The target is the C-terminal-domain-containing bacterial relative of transcriptional coactivator p15 (PC4), with this sequence: MKQVAQLDVTDNKRLVLSIGEFRGAERVDLRQYVKVKDTDEYIPTPKGINFSAEWIDDFVKMVEKLKEN

The starting binder is an antibody Fv: VH: EVQLVQSGAEVKKPGSSVKVSCKASGYTFTDHSISWVRQAPGQGLEWMGVIIPKIDETNYAQKFQGRVTITADESTSTAYMELSSLRSEDTAVYYCARSPSNYYPNILYWGQGTLVTVSS VL: NFMLTQPHSVSESPGKTVTISCTRSSGSISDSYVQWYQQRPGSAPTTVIYEDSKRPSGVPDRFSGSIDSSSNSASLTISGLKTEDEADYYCQSIDPNTWGAVFGGGTKLTVL

A model of the two together, with the target as the first chain:
């Protein structure tokens, strides 16, 4: 998975947006990562979602509703 | 060389709790996640949850959320599973199981199992 | 949030080939890896296939795993059947969202 964006939530937690191929299909992953104590390493956690890249436009449309009154 | 050695069989009363231990050896304890899986008599395998020792994070199956607590002690290379509010339906063999991944709950190595019997 | 369905039992003669299916109820079998576990009576399970088709050290190459996207299923194939292969076999996959593990219901293999 290639990281395309991140949001630093706390000193030791990130929300990471990634895209990559699995078995010839492109997948999007949005997931919490947590810092390994006493390192600069972050590893992914079970808190996230994973979906087909064919849904990217629908996902963006859904997220844009948060900006509507 | 990888070994997961579990604590011995237990007999428990309904409403009590049980805590099963799983001592790991033959690898760096924090480099691999540990799942707990149970099997009721004559039944199939049922995943209960996983711990990621490197970051002390857990993920529980919805069925056990609120009753199960999975912990890890790096200093003793031991994982624990505690199941509370026991019922007769919780009678099962409980397995700890190690992933090839430091976070993903697929399984490569299994412990020997711990029989927990819940009877009145 | 899916189920994995296996045949309840299969049987075959020594020296023959058997295939055990594992069909995913919703979403695609291709969304995550499939593992296979062997459990002999009275024993803990052991891993015979992980990541669809990989064999752990010590598992003979007569055990093989495959994925078929068109039938939404995984398969464990055992060739050159031996009486020692008589066991229960479980498939397992992982929900790519929650990382919850899901087991199939198990298949009893009888070697007659």
């Amino acid at each position: 998975m290639k990281q395309v964006a991140q949001l630093d939530v706390t000193d030791n937690k990130r929300l990471v947006l990634s895209i990559g191929e699995f078995r010839g299909a492109e997948r999007v992953d949005l997931r919490q990562y947590v810092k390994v104590k006493d390192t600069d390493e972050y590893i992914p956690t079970p808190k996230g979602i994973n979906f087909s890249a064919e849904w990217i436009d629908d996902f963006v449309k859904m997220v844009e509703k948060l900006k509507e009154n | 060389e990888v070994q997961l050695v579990q604590s011995g069989a237990e007999v428990k009363k309904p409403g009590s709790s049980v805590k099963v231990s799983c001592k790991a050896s033959g690898y760096t304890f924090t480099d691999h996640s540990i799942s707990w899986v149970r099997q009721a008599p004559g039944q199939g395998l049922e995943w209960m949850g996983v711990i990621i020792p490197k970051i002390d994070e857990t993920n529980y199956a919805q069925k056990f959320q609120g009753r199960v607590t999975i912990t890890a002690d790096e200093s003793t290379s031991t994982a624990y599973m505690e199941l509370s509010s026991l019922r007769s339906e919780d009678t099962a063999v409980y397995y700890c199981a190690r992933s090839p991944s430091n976070y993903y709950p697929n399984i490569l190595y299994w412990g020997q199992g711990t029989l927990v019997t819940v009877s009145s | 949030n899916f189920m994995l369905t296996q045949p309840h039992s299969v049987s075959e003669s020594p020296g023959k080939t058997v295939t055990i299916s594992c069909t995913r109820s919703s979403g695609s079998i291709s969304d995550s890896y499939v593992q296979w576990y062997q459990q002999r009576p009275g024993s803990a399970p052991t891993t015979v296939i992980y990541e669809d088709s990989k064999r752990p050290s010590g598992v003979p190459d007569r055990f093989s795993g495959s994925i078929d996207s068109s039938s939404n299923s995984a398969s464990l194939t055992i060739s050159g059947l031996k009486t020692e292969d008589e066991a229960d076999y479980y498939c397992q996959s992982i929900d790519p969202n929650t990382w919850g593990a899901v087991f199939g219901g198990g298949t009893k293999l009888t070697v007659l």

Numbering runs sequentially along each chain. Binder residues are marked heavy-chain or light-chain; all others belong to the target.

The site combines a basic region (Arg23, Arg27, Arg31), met by the light chain, with a hydrophobic patch (Val34, Val36, Ile43), covered by the heavy chain. Both chains touch the stretch from Pro44 to Pro46. All structures and binding effects here are computed, not measured, and may be mistaken.

## Variant 1

Problem: If heavy-chain S33A and light-chain G100D were the only differences from the start, would binding stay the same?

Solution: No, it is predicted to increase, and both substitutions carry forward. Neither position steadily touches the target before or after, so contacts do not explain the gain.

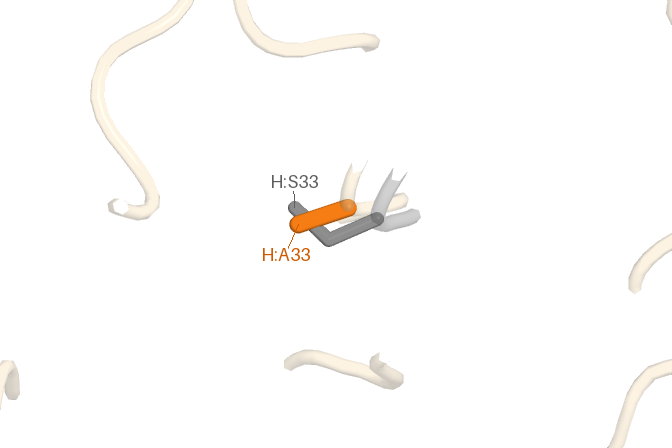
Heavy-chain S33A, old side chain gray and new orange, with no target residue (blue in other close-ups) near enough to draw. Each close-up shows one of several predicted models, with close polar atoms joined by dashes; the text counts only contacts that most of the models share.

## Variant 2

Problem: Does heavy-chain I55L with light-chain D31Y/D52N/N97G improve or worsen binding?

Solution: Predicted binding is far worse than for the best design so far. No reliable pose emerges, but the two replaced aspartates formed salt bridges with Arg27 and Arg23, so losing their charges is a plausible cause.

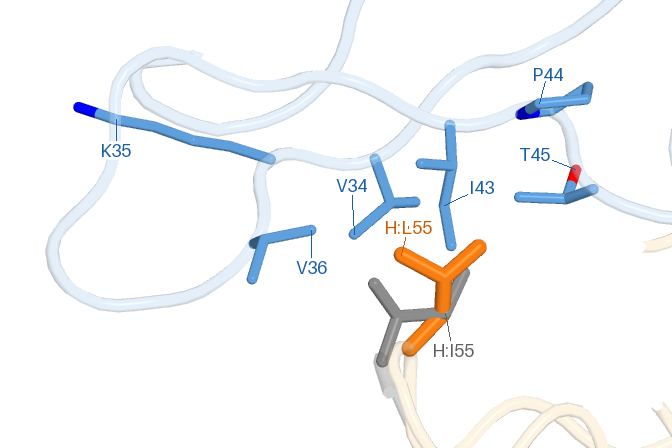
Heavy-chain I55L, overlaid on the earlier pose, beside target Val34, Val36 and Ile43.

## Variant 3

Problem: Say we introduce heavy-chain N59I and light-chain S32Y. Gain, loss or no real change?

Solution: A large predicted loss. Previously, heavy-chain Asn59 rested against Pro46 and light-chain Ser32 made a backbone hydrogen bond to Arg23. Tyrosine might crowd that spot, though the new arrangement is too uncertain to tell.

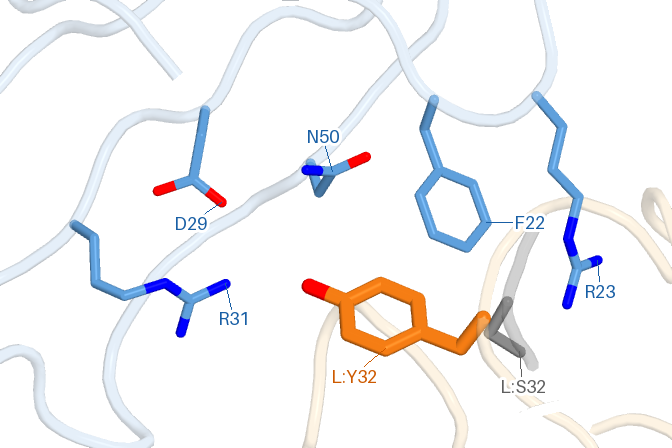
Light-chain S32Y near target Phe22, Arg23 and Arg31.

## Variant 4

Problem: Does heavy-chain S99E/Y104K give the target a stronger partner?

Solution: Yes, a stronger one is predicted, and both substitutions are kept. Neither CDR-H3 position holds a steady target contact, but heavy-chain Glu57 gains a salt bridge with Lys47, suggesting an indirect effect.

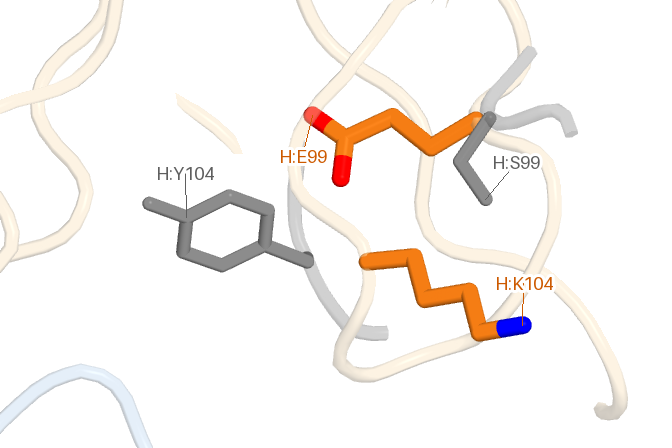
Heavy-chain S99E/Y104K, with no target residue close enough to show.

## Variant 5

Problem: With only heavy-chain N106E and light-chain P56F added, would binding stay the same?

Solution: Yes, it is expected to stay about the same. Neither position steadily engages the target in either form, and the pair is set aside.

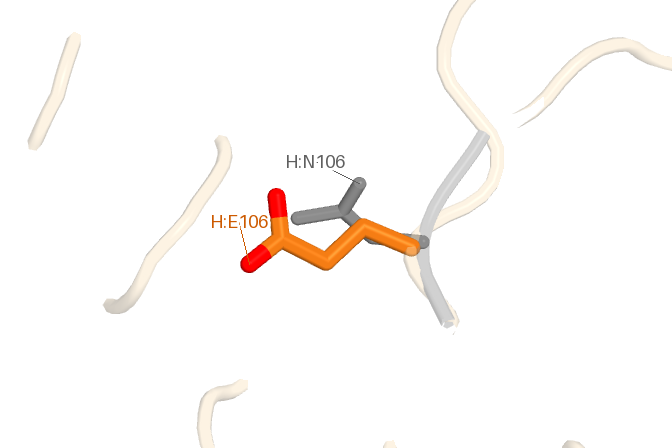
Heavy-chain N106E, with no target residue within drawing range.

## Variant 6

Problem: Is binding helped or hurt by heavy-chain I55V/E57Q with light-chain Y33D/W99M?

Solution: Modelled binding suffers badly. The variant removes the charge paired with Lys47, the ring against Phe22 and the tryptophan spanning Arg31 and Pro44 to Pro46, while shortening a side chain on the hydrophobic patch. Any could matter, and no dependable pose separates them.

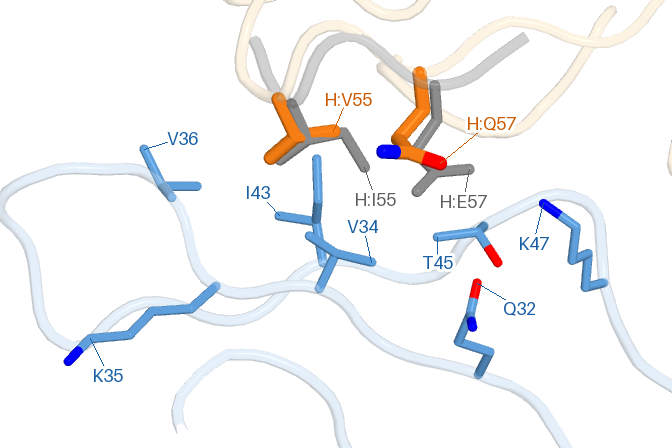
Heavy-chain I55V/E57Q near target Val34, Ile43 and Lys47.

## Variant 7

Problem: Suppose we make light-chain D31V/N97Q. Does binding rise, fall or hold?

Solution: It is predicted to fall sharply. Glutamine preserves the asparagine's contacts with Arg31, Ile49 and Asn50. Valine still touches Arg27 but cannot form the salt bridge, making lost charge the likelier, though unproven, cause.

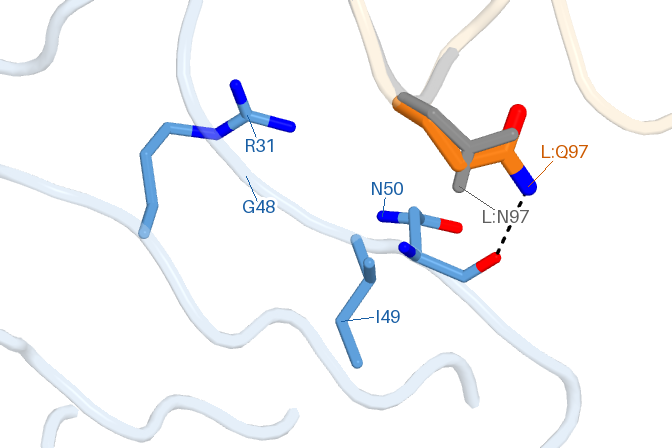
Light-chain N97Q beside target Arg31, Ile49 and Asn50.

## Variant 8

Problem: Would light-chain S32Q/Y33I/N97Q/W99E make a stronger partner than the best design so far?

Solution: No, a much weaker one is predicted, with no trustworthy placement on the target. The aromatic rings that met Phe22 and the Pro44 to Pro46 stretch are gone, and glutamate is probably a poor replacement for tryptophan's broad face.

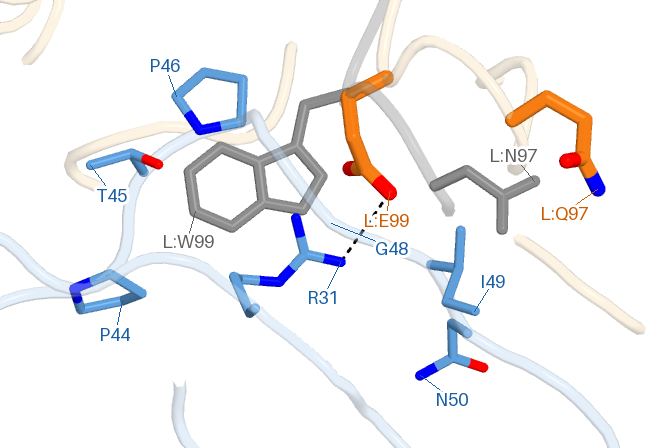
Light-chain N97Q/W99E near target Arg31, Pro46 and Asn50.

## Variant 9

Problem: If heavy-chain I52D/E57D/Y103F and light-chain D52E were the only changes, would binding hold steady?

Solution: No, it is computed to decrease. The salt bridges to Lys47 and Arg23 survive, and heavy-chain Phe103 touches Ile43 as well as Pro44. However, heavy-chain positions 52 and 57 lose their packing against Pro46 and Val34 respectively, which may explain the decline. Arg23 also trades a backbone hydrogen bond with light-chain Ile29 for contact with light-chain Ile67.

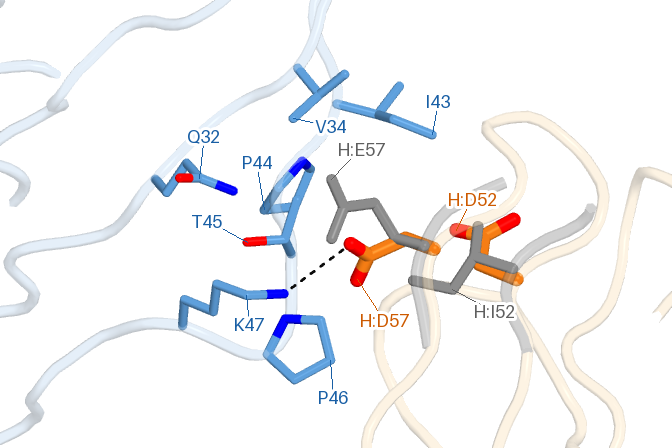
Heavy-chain I52D/E57D near target Ile43, Pro46 and Lys47.

## Variant 10

Problem: Can you tell whether light-chain Y33W/D52Q/T98Y/W99Y improves or worsens binding?

Solution: It greatly worsens predicted binding. Light-chain positions 33 and 99 stay aromatic but change size, position 98 grows beside Pro46, and Arg23 loses its acidic partner. With the pose unresolved, these remain only candidate causes.

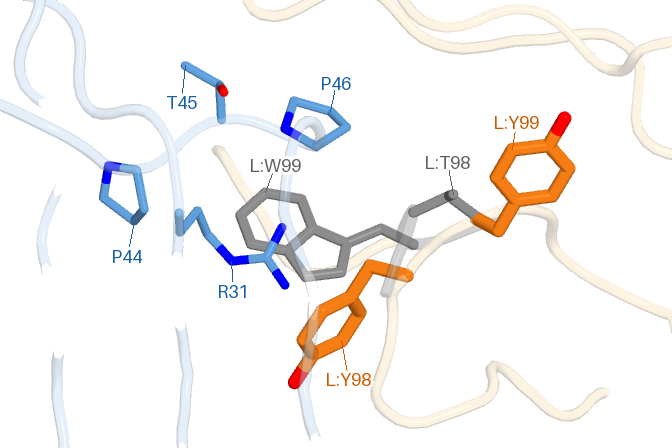
Light-chain T98Y/W99Y, overlaid on the earlier pose, beside target Arg31 and Pro44 to Pro46.

## Variant 11

Problem: Say we build in heavy-chain I52T and light-chain W99Y. Gain, loss or neither?

Solution: A large computed loss. Threonine gives up the isoleucine's contact with Pro46 and only grazes Ile43. Tyrosine adds a hydrogen bond to Arg31 but no longer reaches Pro44. Together they suggest that nonpolar cover for these prolines outweighs an extra polar contact.

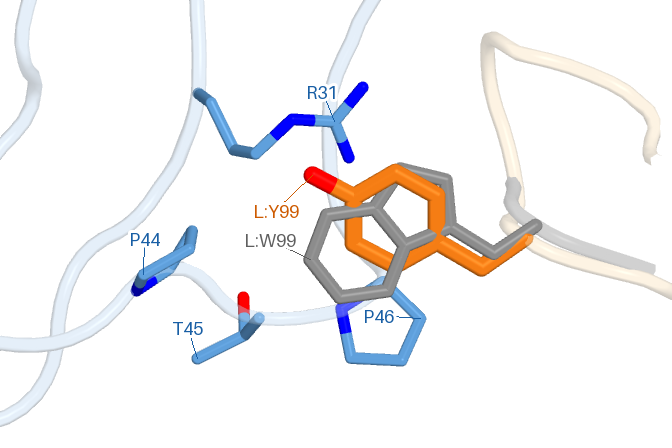
Light-chain W99Y with target Arg31, Pro44, Thr45 and Pro46.

## Variant 12

Problem: Does heavy-chain I55W with light-chain S30K/N97V/T98G offer the target a stronger partner?

Solution: No, a far weaker one is expected. Tryptophan may be too bulky for the hydrophobic patch, and valine may disrupt the asparagine's hydrogen bond to the Asn50 backbone. Both are guesses, since the binder's position is uncertain.

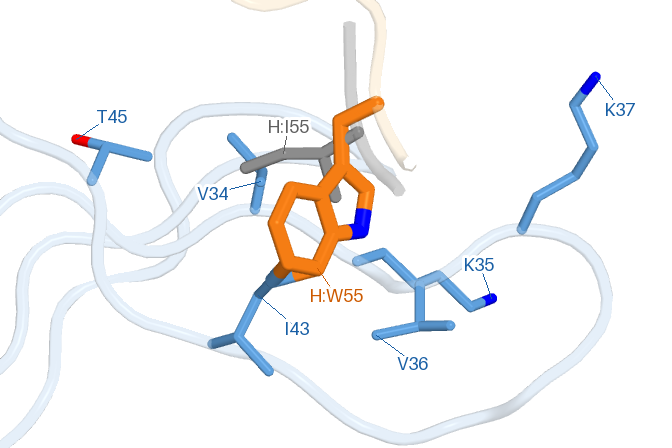
Heavy-chain I55W near target Val34, Val36 and Ile43.

## Variant 13

Problem: Would binding remain the same with just heavy-chain P100K/N106E and light-chain P56F/I94A added?

Solution: No, it is predicted to increase, and all four carry forward. None steadily contacts the target, though Arg23 gains packing from light-chain Tyr33 and loses its backbone hydrogen bond with light-chain Ile29. Two of these substitutions looked neutral in variant 5, so heavy-chain P100K or light-chain I94A probably contributes, perhaps through loop shape.

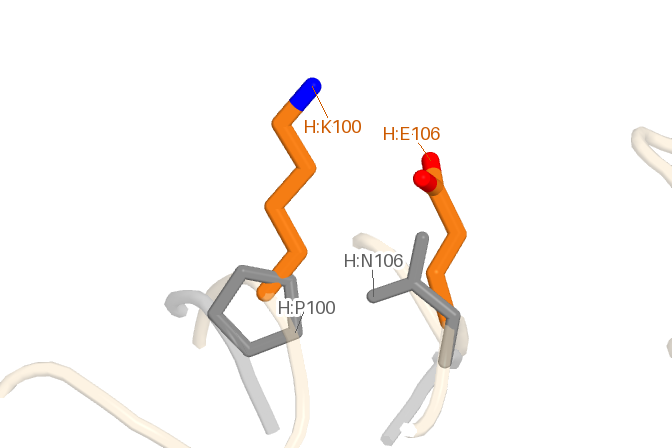
Heavy-chain P100K/N106E, with no target residue near enough to appear.

## Variant 14

Problem: Does heavy-chain E57D with light-chain P96Y strengthen or weaken binding?

Solution: It weakens modelled binding greatly. The shorter acid loses the Lys47 salt bridge and only skims Thr45, while tyrosine keeps the backbone hydrogen bond to Arg31 but loses proline's contact with Asn50. Aspartate did reach Lys47 in variant 9, so length alone seems an incomplete explanation.

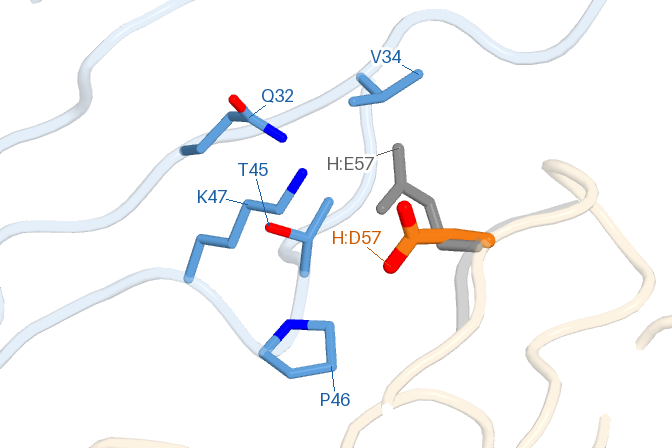
Heavy-chain E57D near target Thr45, Pro46 and Lys47.

## Variant 15

Problem: Suppose we add heavy-chain I55F and light-chain S30I. Gain, loss or little change?

Solution: A large predicted loss. Phenylalanine meets Val34, Val36 and Ile43 just as its predecessor did, and light-chain position 30 goes from a glancing touch to a backbone hydrogen bond with Arg23. These contacts leave the loss unexplained.

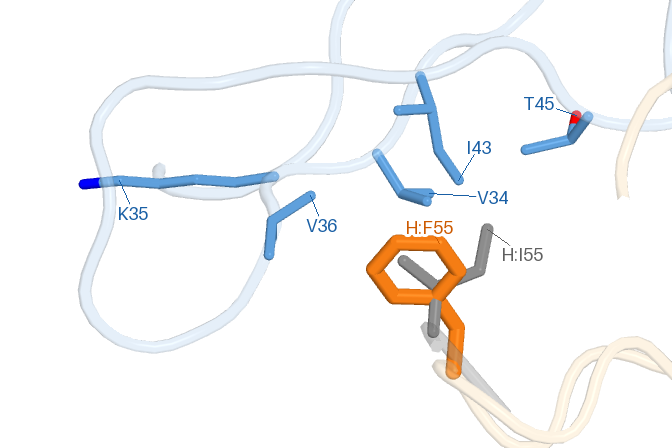
Heavy-chain I55F beside target Val34, Val36 and Ile43.

## Variant 16

Problem: Could you check whether light-chain S30R/D31E makes a stronger partner than the best design so far?

Solution: No, a roughly equivalent one is predicted, and the pair is not kept. Glutamate preserves the Arg27 salt bridge. Arginine lies against Arg23 and hydrogen-bonds to its backbone, where serine made only slight contact, without evident net benefit.

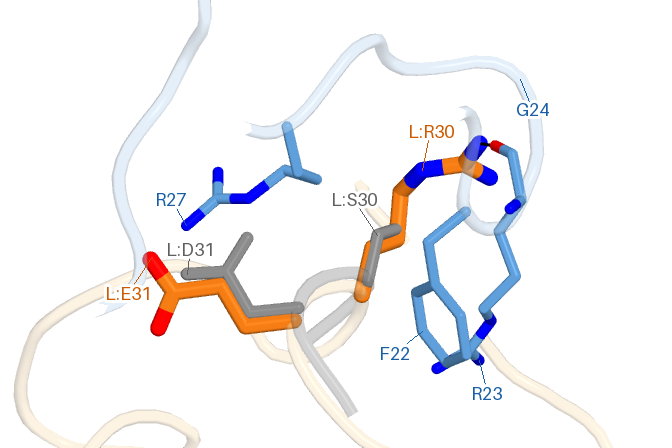
Light-chain S30R/D31E near target Phe22, Arg23 and Arg27.

## What the target favors

The best design overall is variant 13, predicted to bind far better than the start. It carries heavy-chain S33A/S99E/P100K/Y104K/N106E and light-chain P56F/I94A/G100D.

Its sequence is: VH: EVQLVQSGAEVKKPGSSVKVSCKASGYTFTDHAISWVRQAPGQGLEWMGVIIPKIDETNYAQKFQGRVTITADESTSTAYMELSSLRSEDTAVYYCAREKSNYKPEILYWGQGTLVTVSS VL: NFMLTQPHSVSESPGKTVTISCTRSSGSISDSYVQWYQQRPGSAPTTVIYEDSKRFSGVPDRFSGSIDSSSNSASLTISGLKTEDEADYYCQSADPNTWDAVFGGGTKLTVL

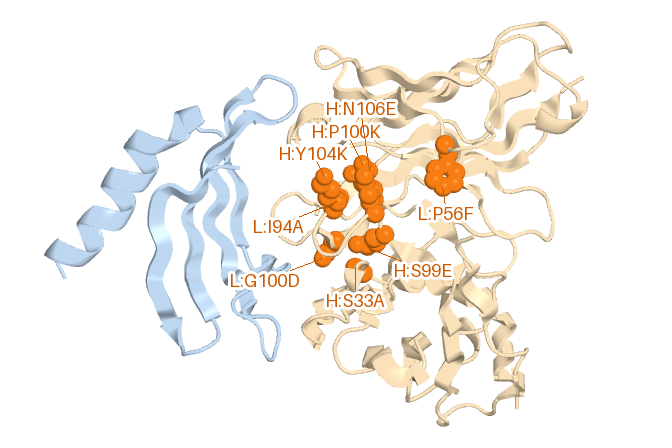
The final complex, target pale blue and binder pale orange, with side chains that differ from the start as orange spheres.

The predictions favor acids facing the target's basic residues: light-chain Asp31 at Arg27, where glutamate also appears tolerated, light-chain Asp52 at Arg23, and heavy-chain Glu57 at Lys47.

They also favor the original nonpolar fit. Heavy-chain Ile55 and Lys54 cover the hydrophobic patch, while heavy-chain Ile52, Asn59 and Tyr103 join light-chain Trp99 around the target's prolines. Light-chain Tyr33 supplies a ring against Phe22, and light-chain Pro96 and Asn97 hold Arg31 and Asn50 through hydrogen bonds and packing.

Because substitutions came in groups, individual preferences remain inferences. Still, the predictions argue against neutralizing those acids, making heavy-chain Ile52 polar, or replacing heavy-chain Ile55, light-chain Asn97 or light-chain Trp99, even with similar residues. Every predicted gain comes from keeping the contact residues and changing positions with no steady hold on the target.